A tryptophan stood out at this site on the glutamine amidotransferase YafJ from Pseudomonadota. It lay on the β-strand that paired with the starting design, a 72-residue minibinder, offering its broad ring to the binder's side chains. Every structure and binding effect described here was computed, and none was measured.

Target sequence: MCELLVMTASVPTDINFSLSGLIPRGGQTGQHKDGWGITFYEGRGWRTFKEPKPCQSPIARFVQEYPIKSEAVIAHIRQANRGDLLLENTHPFTRELWGRNWTYAHNGQLEGYKKLPVGDYRPIGKKDSEWVFCWILYQLAENALKNRKTG

Starting binder: KKKKKKITAAILADPDYDDRDDRDYEDEEEILSKLYKKIYKLDKKGKDDYKYEGYLYKKDNIYVFVIPYYKN

This is the structural model for those sequences.
Amino acid sequence: MCELLVMTASVPTDINFSLSGLIPRGGQTGQHKDGWGITFYEGRGWRTFKEPKPCQSPIARFVQEYPIKSEAVIAHIRQANRGDLLLENTHPFTRELWGRNWTYAHNGQLEGYKKLPVGDYRPIGKKDSEWVFCWILYQLAENALKNRKTG
Amino acid sequence: KKKKKKITAAILADPDYDDRDDRDYEDEEEILSKLYKKIYKLDKKGKDDYKYEGYLYKKDNIYVFVIPYYKN
């Protein structure tokens, strides 16, 4: 079972998102094998830390110990999952559309997602969530073309 | 102000910095809402009488769109 956290604030705020909160999401009893990721909004450059392994690394400790201020944060922890411990399968997923950063994460399992058209936004990894993210970007781009002004 | 909640899916985007002449932020909101309803229908575990109740929060052009999980 994965954990997805979203935090927002009205001003850049010290995110009290500690590694101890990431580590014990399924308890200390061995549920931390699969991966973690966190992305902080920081203007035009979003700060991302992620690894396809348990959050016991020096990088994970740094994120826990250092107060990073942000107005918006998305974090994802994979728990008790088989196979595919690869960085390209690690949430959150971030892509560009219209010169803007877009970041997406999802908990759960999706069926029939490959029927969703992705256009030129082709997935890099194998996650159903990345496919759906590509579909969202494709739909946004297609709608912008349909909504252009007549002048 | 810091919030923590259980959610099924979220998409975040930074502001539109460069091109605002042909696009409407309200069109993005409408599109995202329709897409999230589709995502909910694809979720294997979302059919046990839980209600979909997504919302879009916009703060200084940061979009935060979430599908919460309700356990009732």

The binder's first strand ran along target Thr103, Ala105 and Asn107, with Ile11 and Ala13 against that tryptophan, Trp102. Its helix lay across the target helix bearing Trp135 and Ile136. Each trial made substitutions in the binder and was compared with the template, the best design up to that point.

## Trial 1: Leu12 and Tyr36

With Leu12→Met and Tyr36→Phe, computed binding went up. On the first strand, methionine kept leucine's backbone hydrogen bond to target Thr103 and its packing on Trp46 and Ile74, and also reached Ala72. In the helix, Phe36 settled against target Tyr104 and Ile136, which tyrosine had only grazed, perhaps because its hydroxyl suited that greasy patch poorly. Both substitutions entered the template.

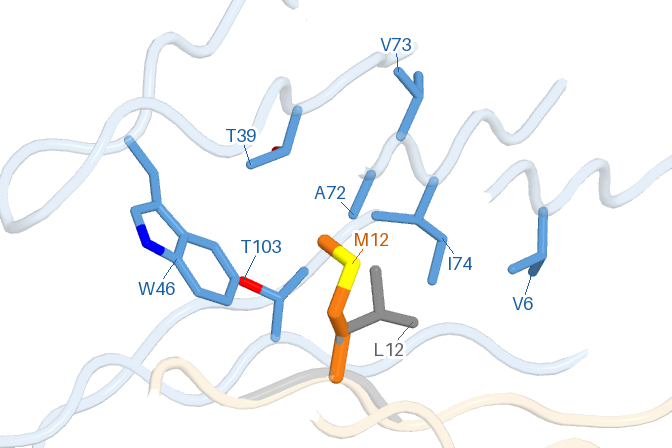
Leu12→Met near target Trp46, Ala72, Ile74 and Thr103, with the old side chain gray, the new one orange and target residues blue. Only one of the repeated predictions is pictured each time, with dashes for its possible hydrogen bonds; a bond that most other predictions lack is treated as absent in the text.

## Trial 2: Leu35 and Leu42

Leu35→Phe and Leu42→Phe were predicted to be strongly deleterious, and no reliable complex emerged. Both leucines were in the helix. Leu35 had rested on target Trp135, Ile136 and Gln139, and Leu42 on target Leu110 and Leu116. A rigid ring may have been too bulky at either place.

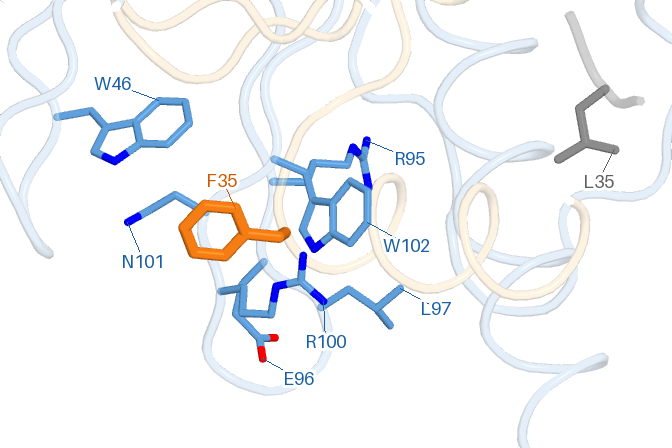
Leu35→Phe, overlaid on the template's pose, with target Trp46, Arg100 and Trp102.

## Trial 3: Tyr17 and Leu32

The variant with Tyr17→Asp and Leu32→Gly was predicted to bind far worse. In the starting design, loop residue Tyr17 had leaned on target Arg44, and helix residue Leu32 on target Leu140. The variant's placement was uncertain, but both substitutions removed packing surface, and glycine also tends to loosen a helix.

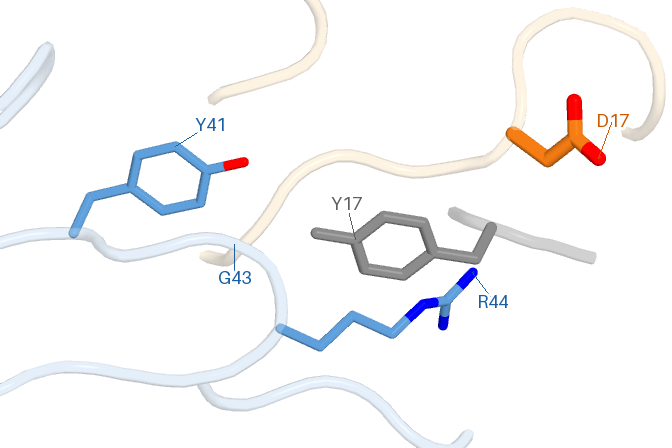
Tyr17→Asp beside target Tyr41, Gly43 and Arg44.

## Trial 4: Ala10 and Arg23

Computed binding fell sharply with Ala10→Arg and Arg23→Lys. The binder shifted, and its strand lost the backbone bonds from position 10 to target Ala105 and from Thr8 to target Asn107. In the loop, lysine gave up arginine's contact with target Trp98. A long, charged side chain within the paired strand seemed the likelier cause.

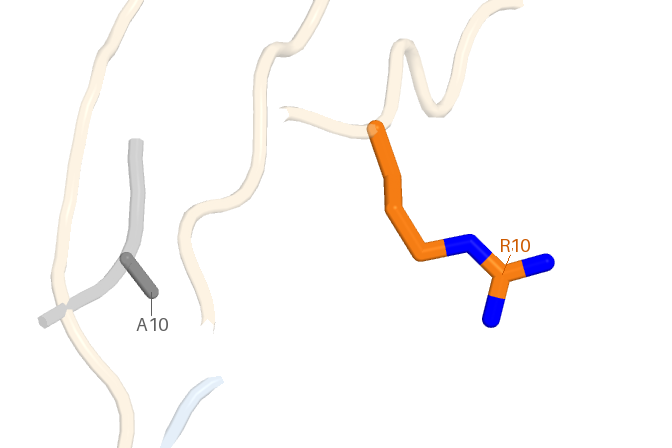
Ala10→Arg, with the old binder overlaid on the new pose and no target residue near enough to draw.

## Trial 5: Asp27 and Leu42

Asp27→Thr together with Leu42→Glu was expected to hurt. Helix position 27 only brushed target Asn147, before and after. Glu42, however, lost leucine's packing on target Leu110 and Leu116 and its backbone bond to Glu111, while binder Lys38 and Ile39 also lost contacts. A carboxylate was probably a poor partner for those target leucines.

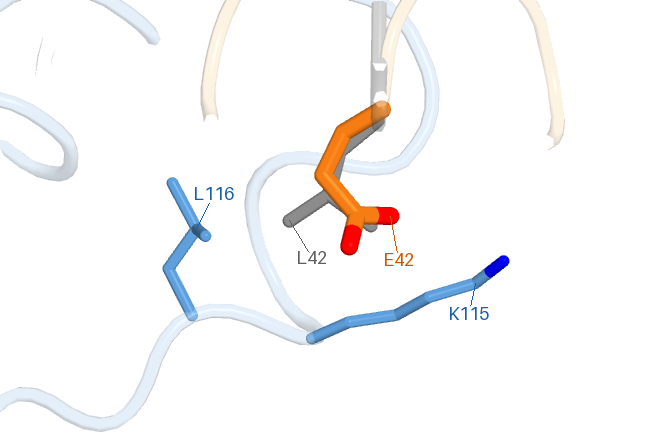
Leu42→Glu near target Lys115 and Leu116, with the old binder overlaid on the new pose.

## Trial 6: Arg23 and Asp43

Arg23→Ile and Asp43→Gln, both in loops, were predicted to be neutral. Isoleucine still touched target Trp98 and removed a positive charge near target Arg100. Glutamine hydrogen-bonded to target His106 and packed on Leu110, which aspartate had merely skimmed. These contacts did not explain the lack of gain, and the template was kept.

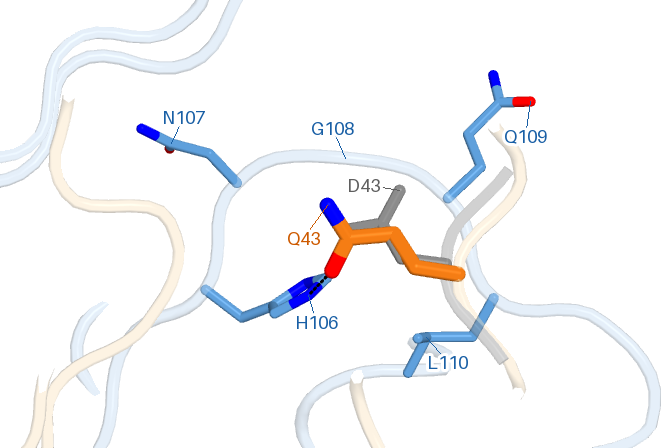
Asp43→Gln beside target His106, Gln109 and Leu110.

## Trial 7: Leu42 and Ile62

Computed binding went down with Leu42→Arg and Ile62→Phe. On the third strand, phenylalanine kept isoleucine's contacts with target Tyr41, Glu71 and Ala72 and added Trp46, which binder Asp14 stopped touching. Arg42 lost leucine's hold on the target, as glutamate had. That either charge did so suggested a need for a nonpolar side chain.

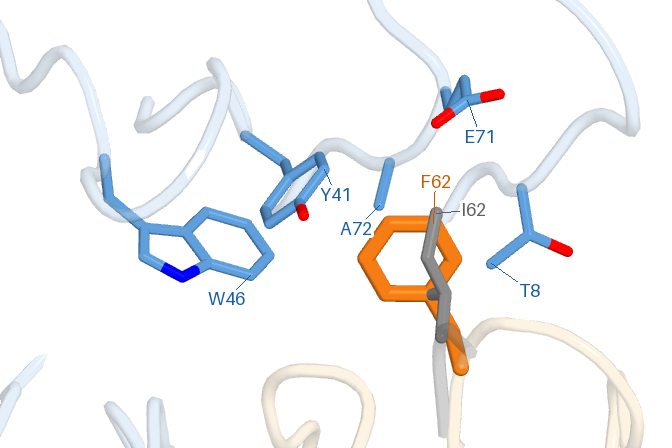
Ile62→Phe among target Tyr41, Trp46, Glu71 and Ala72.

## Trial 8: Ala10 and Leu42

Ala10→Arg with Leu42→Ala was expected to hurt badly, and gave no dependable pose. Arginine again sat where the strand had bonded to target Ala105, and alanine was probably too short to reach target Leu110 and Leu116 as leucine had. Either could have accounted for the drop.

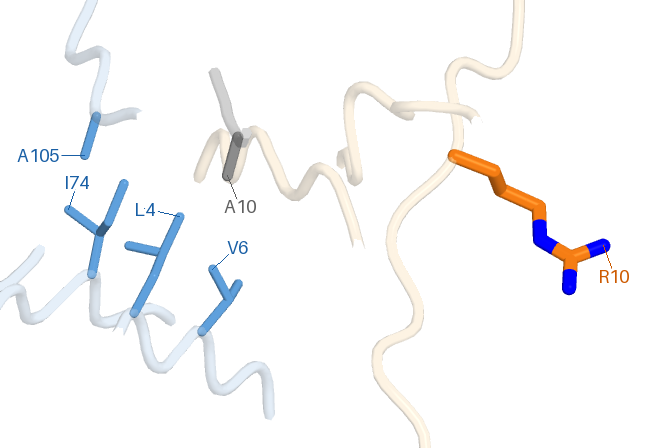
Ala10→Arg, overlaid on the template's pose, with target Leu4, Val6, Ile74 and Ala105.

## Trial 9: Ala13 and Leu35

The pair Ala13→Tyr and Leu35→Tyr was predicted to bind much worse. Ala13 had touched target Trp102, and Leu35 the target helix around Trp135. With no trustworthy complex the effects could not be separated, although a ring at position 35 had now twice accompanied a large loss.

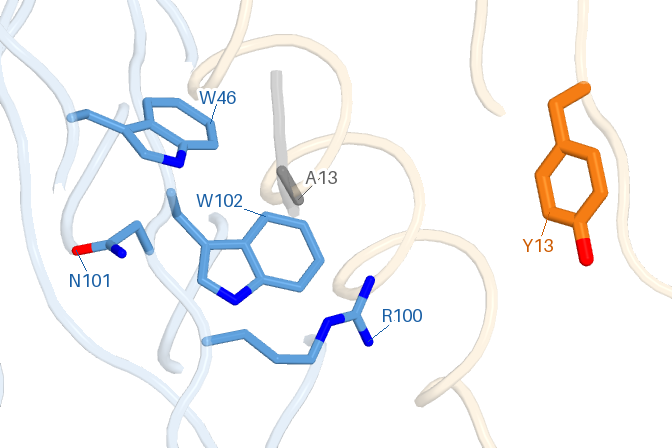
Ala13→Tyr, overlaid on the template's pose, with target Trp46, Arg100, Asn101 and Trp102.

## Trial 10: Thr8 and Ile11

Thr8→Glu and Ile11→Phe, both on the first strand, were predicted to be deleterious. Glu8 kept the backbone bond to target Asn107 and added a side-chain bond to it. Isoleucine had nestled among target Trp102, Tyr104 and Phe133, whereas phenylalanine held only Tyr104, suggesting that it fitted this aromatic cluster poorly.

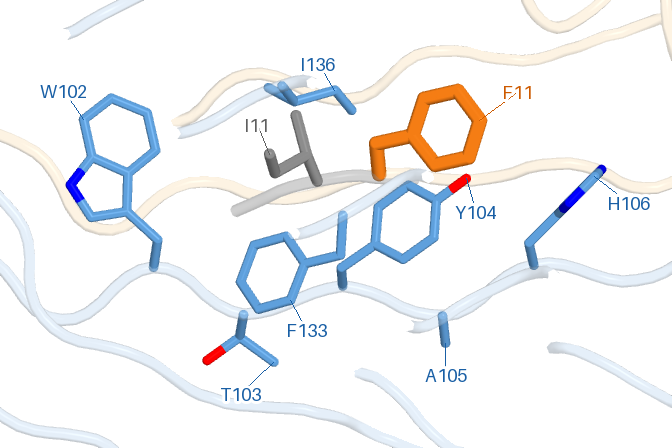
Ile11→Phe with target Trp102, Tyr104 and Phe133.

## Trial 11: Ile11 and Val66

Ile11→Val and Val66→Ile lowered computed binding. Valine, one carbon shorter than isoleucine, still met target Trp102 and Tyr104 but no longer Phe133. Binder position 66 lost its contact with target Val6 despite growing. Both conservative substitutions thus gave up hydrophobic packing, and either may have mattered.

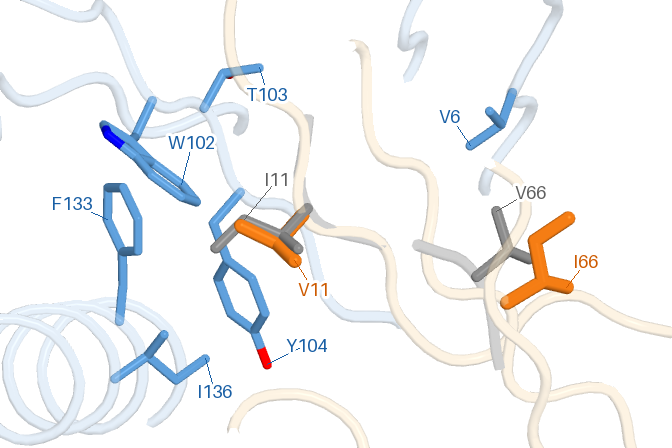
Ile11→Val and Val66→Ile with target Val6, Trp102, Tyr104 and Phe133.

## Trial 12: Ala10 and Asp19

Computed binding held about level with Ala10→Val and Asp19→Gln, so neither was adopted. Valine preserved the backbone bond to target Ala105 and added packing on Leu4, Val6 and Ile74. Loop position 19 had no lasting contact in either form. The hydrophobic patch facing position 10 apparently accepted a small nonpolar group far more readily than arginine.

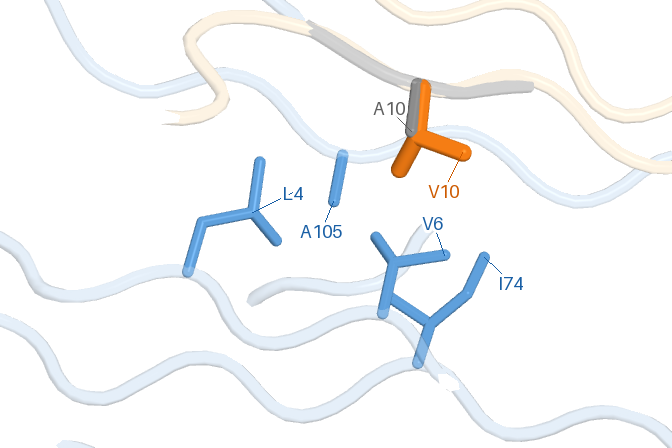
Ala10→Val facing target Leu4, Val6, Ile74 and Ala105.

## Trial 13: Thr8 and Lys59

Thr8→Asp and Lys59→Thr were predicted to be highly deleterious. The binder moved, and position 8 lost its backbone bond to target Asn107. On the second strand, Lys59 had bonded to the backbone of target Ser10 and formed a salt bridge with Glu71; the short, neutral threonine did neither. Aspartate's poor fit in β-strands may have contributed too.

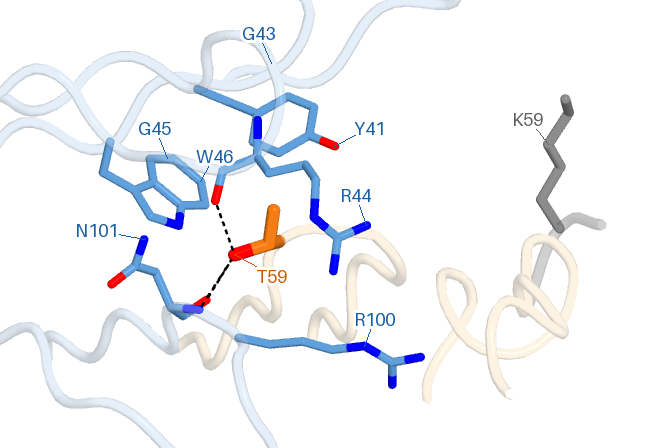
Lys59→Thr near target Tyr41 and Arg100, with the old binder overlaid on the new pose.

## Trial 14: Met12 and Asp19

Met12→Leu and Asp19→Val were expected to make little difference, and the template stood. Leucine matched methionine's contacts with target Trp46, Ala72, Ile74 and Thr103, and position 19 remained out of steady contact. This near-reversal hinted that Phe36 had supplied most of the first trial's gain.

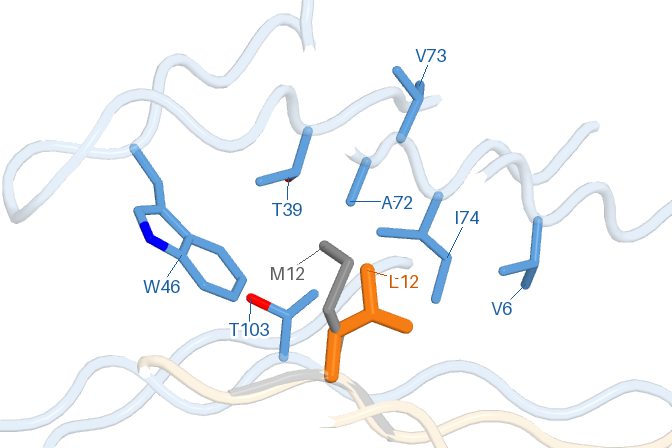
Met12→Leu among target Trp46, Ala72, Ile74 and Thr103.

## Trial 15: Thr8 and Lys44

With Thr8→Glu and Lys44→Val, the binder was predicted to bind far worse and could not be placed with confidence. Lys44, just past the helix, had made a backbone bond to target Gln109 and lain against Glu111. Glu8 had kept its bond to target Asn107 in trial 10, so suspicion fell more on valine, whose branching may have distorted the loop.

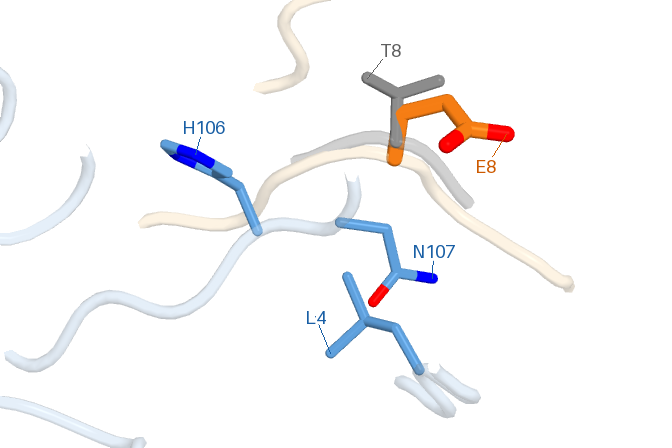
Thr8→Glu near target Leu4, His106 and Asn107.

## Trial 16: Ala13 and Asp18

Ala13→Phe and Asp18→Pro were predicted to be beneficial. Phenylalanine offered target Trp102 a whole ring in place of a methyl group. Proline packed on target Trp98, where aspartate had made no lasting contact, and may have stiffened the loop. Binder Asp14 traded contacts with target Trp46 and Asn101 for salt bridges to Arg44 and Arg100.

Both substitutions joined the template, with neither tested alone. The acceptance of a ring here suggested that trial 9 had suffered from Tyr35 or from the hydroxyl of Tyr13.

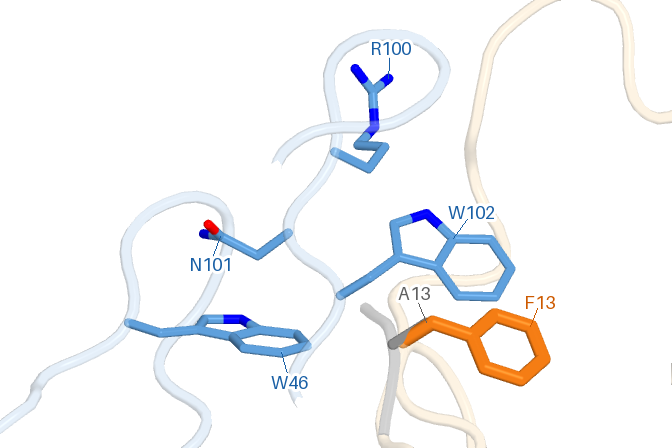
Ala13→Phe beside target Trp46, Arg100, Asn101 and Trp102.

## Trial 17: Ile11 and Ile39

Computed binding dropped steeply with Ile11→Leu and Ile39→Glu. Leucine retained the contacts with target Trp102, Tyr104 and Phe133. In the helix, Ile39 had packed among target Leu110, Val132, Trp135 and Ile136, but glutamate kept only Trp135, and binder Leu42 slipped off target Leu110 and Tyr113. Putting a charge in this hydrophobic groove was the probable cause.

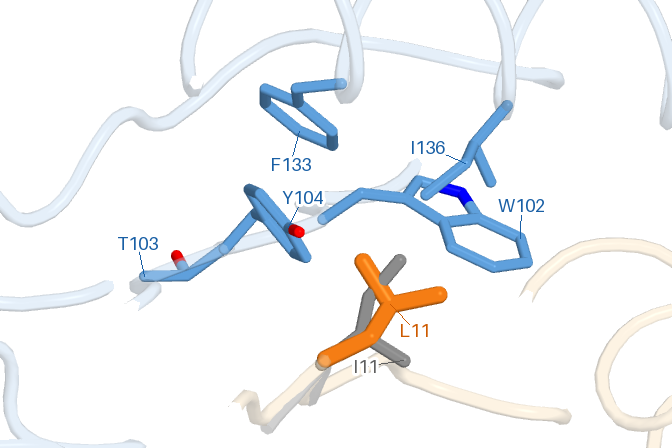
Ile11→Leu with target Trp102, Tyr104 and Phe133.

## Trial 18: Tyr40 and Asp60

Tyr40→Phe and Asp60→Lys left computed binding essentially unchanged and were not retained. Helix position 40 went from no steady contact to grazing target His106. Lysine removed a negative charge near target Glu71 but found no partner itself. Both positions seemed peripheral.

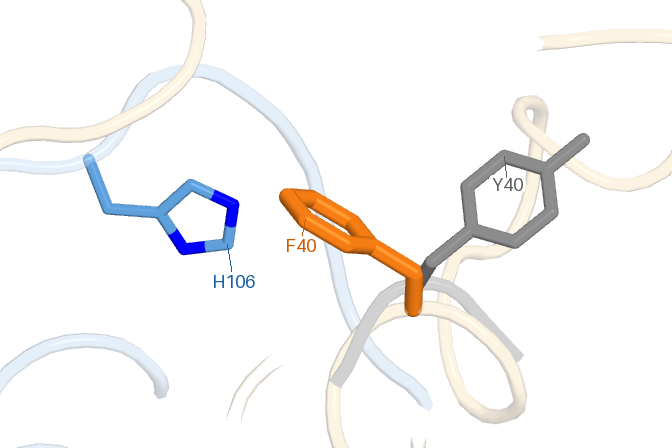
Tyr40→Phe near target His106.

## Trial 19: Met12 and Lys44

Met12→Gln and Lys44→Asn were expected to hurt greatly, and yielded no credible complex. Glutamine is close to methionine in size but brought a polar amide to a spot lined by target Trp46, Ala72 and Ile74. Asparagine lacked the long chain that lysine had laid against target Gln109 and Glu111. Either change could have been responsible.

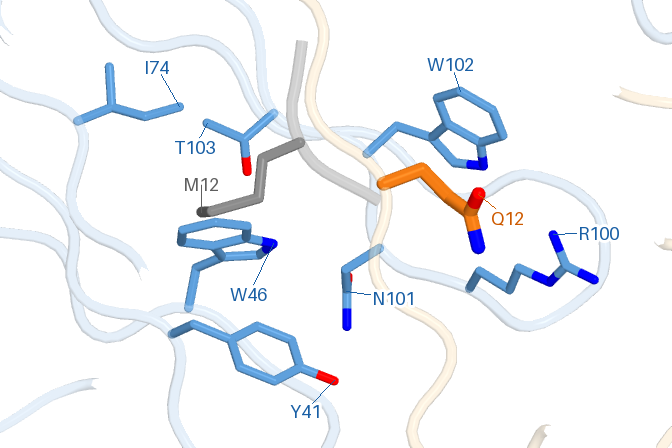
Met12→Gln near target Trp46, Ile74 and Thr103.

## The final design

The best design came from trial 16 and carried Leu12→Met, Ala13→Phe, Asp18→Pro and Tyr36→Phe. It was predicted to bind far better than the start, with a confidently modelled interface.

Final binder: KKKKKKITAAIMFDPDYPDRDDRDYEDEEEILSKLFKKIYKLDKKGKDDYKYEGYLYKKDNIYVFVIPYYKN

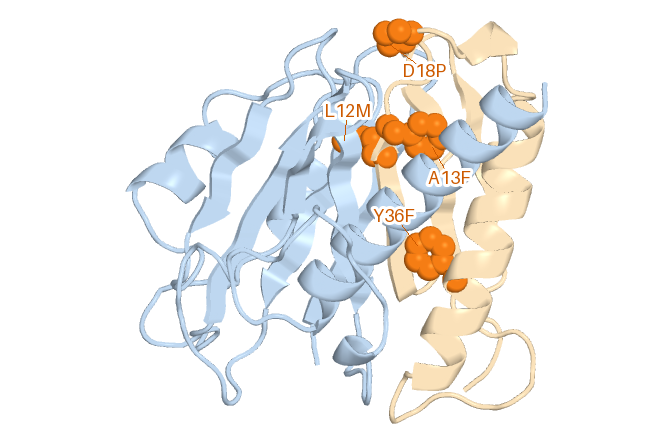
The final complex, with the target pale blue, the binder pale orange and side chains that differ from the start as orange spheres.

## What the target wants

The predictions favored a binder strand paired with target Thr103, Ala105 and Asn107, with nonpolar side chains on both faces. That meant alanine or valine at binder position 10, isoleucine at 11 among the target's aromatic rings, and methionine or leucine at 12. Phe13 against target Trp102 and Pro18 against Trp98 were favored as a pair.

Along the binder helix, they favored Leu35, Ile39 and Leu42 over the target surface running from Trp135 and Ile136 to Leu110, with Phe36 against target Tyr104. At the edges, the better designs kept binder Lys44 by target Gln109 and Lys59 by target Ser10.

Because substitutions came in pairs, the warnings are inferences. The predictions argued against charge at binder positions 8, 10, 39 and 42, an amide at 12, rings at 11, 35 and 42, and trimming Ile11, Leu32, Leu42 or either of those lysines. Extra contacts at the rim, such as those of Gln43, brought no computed gain.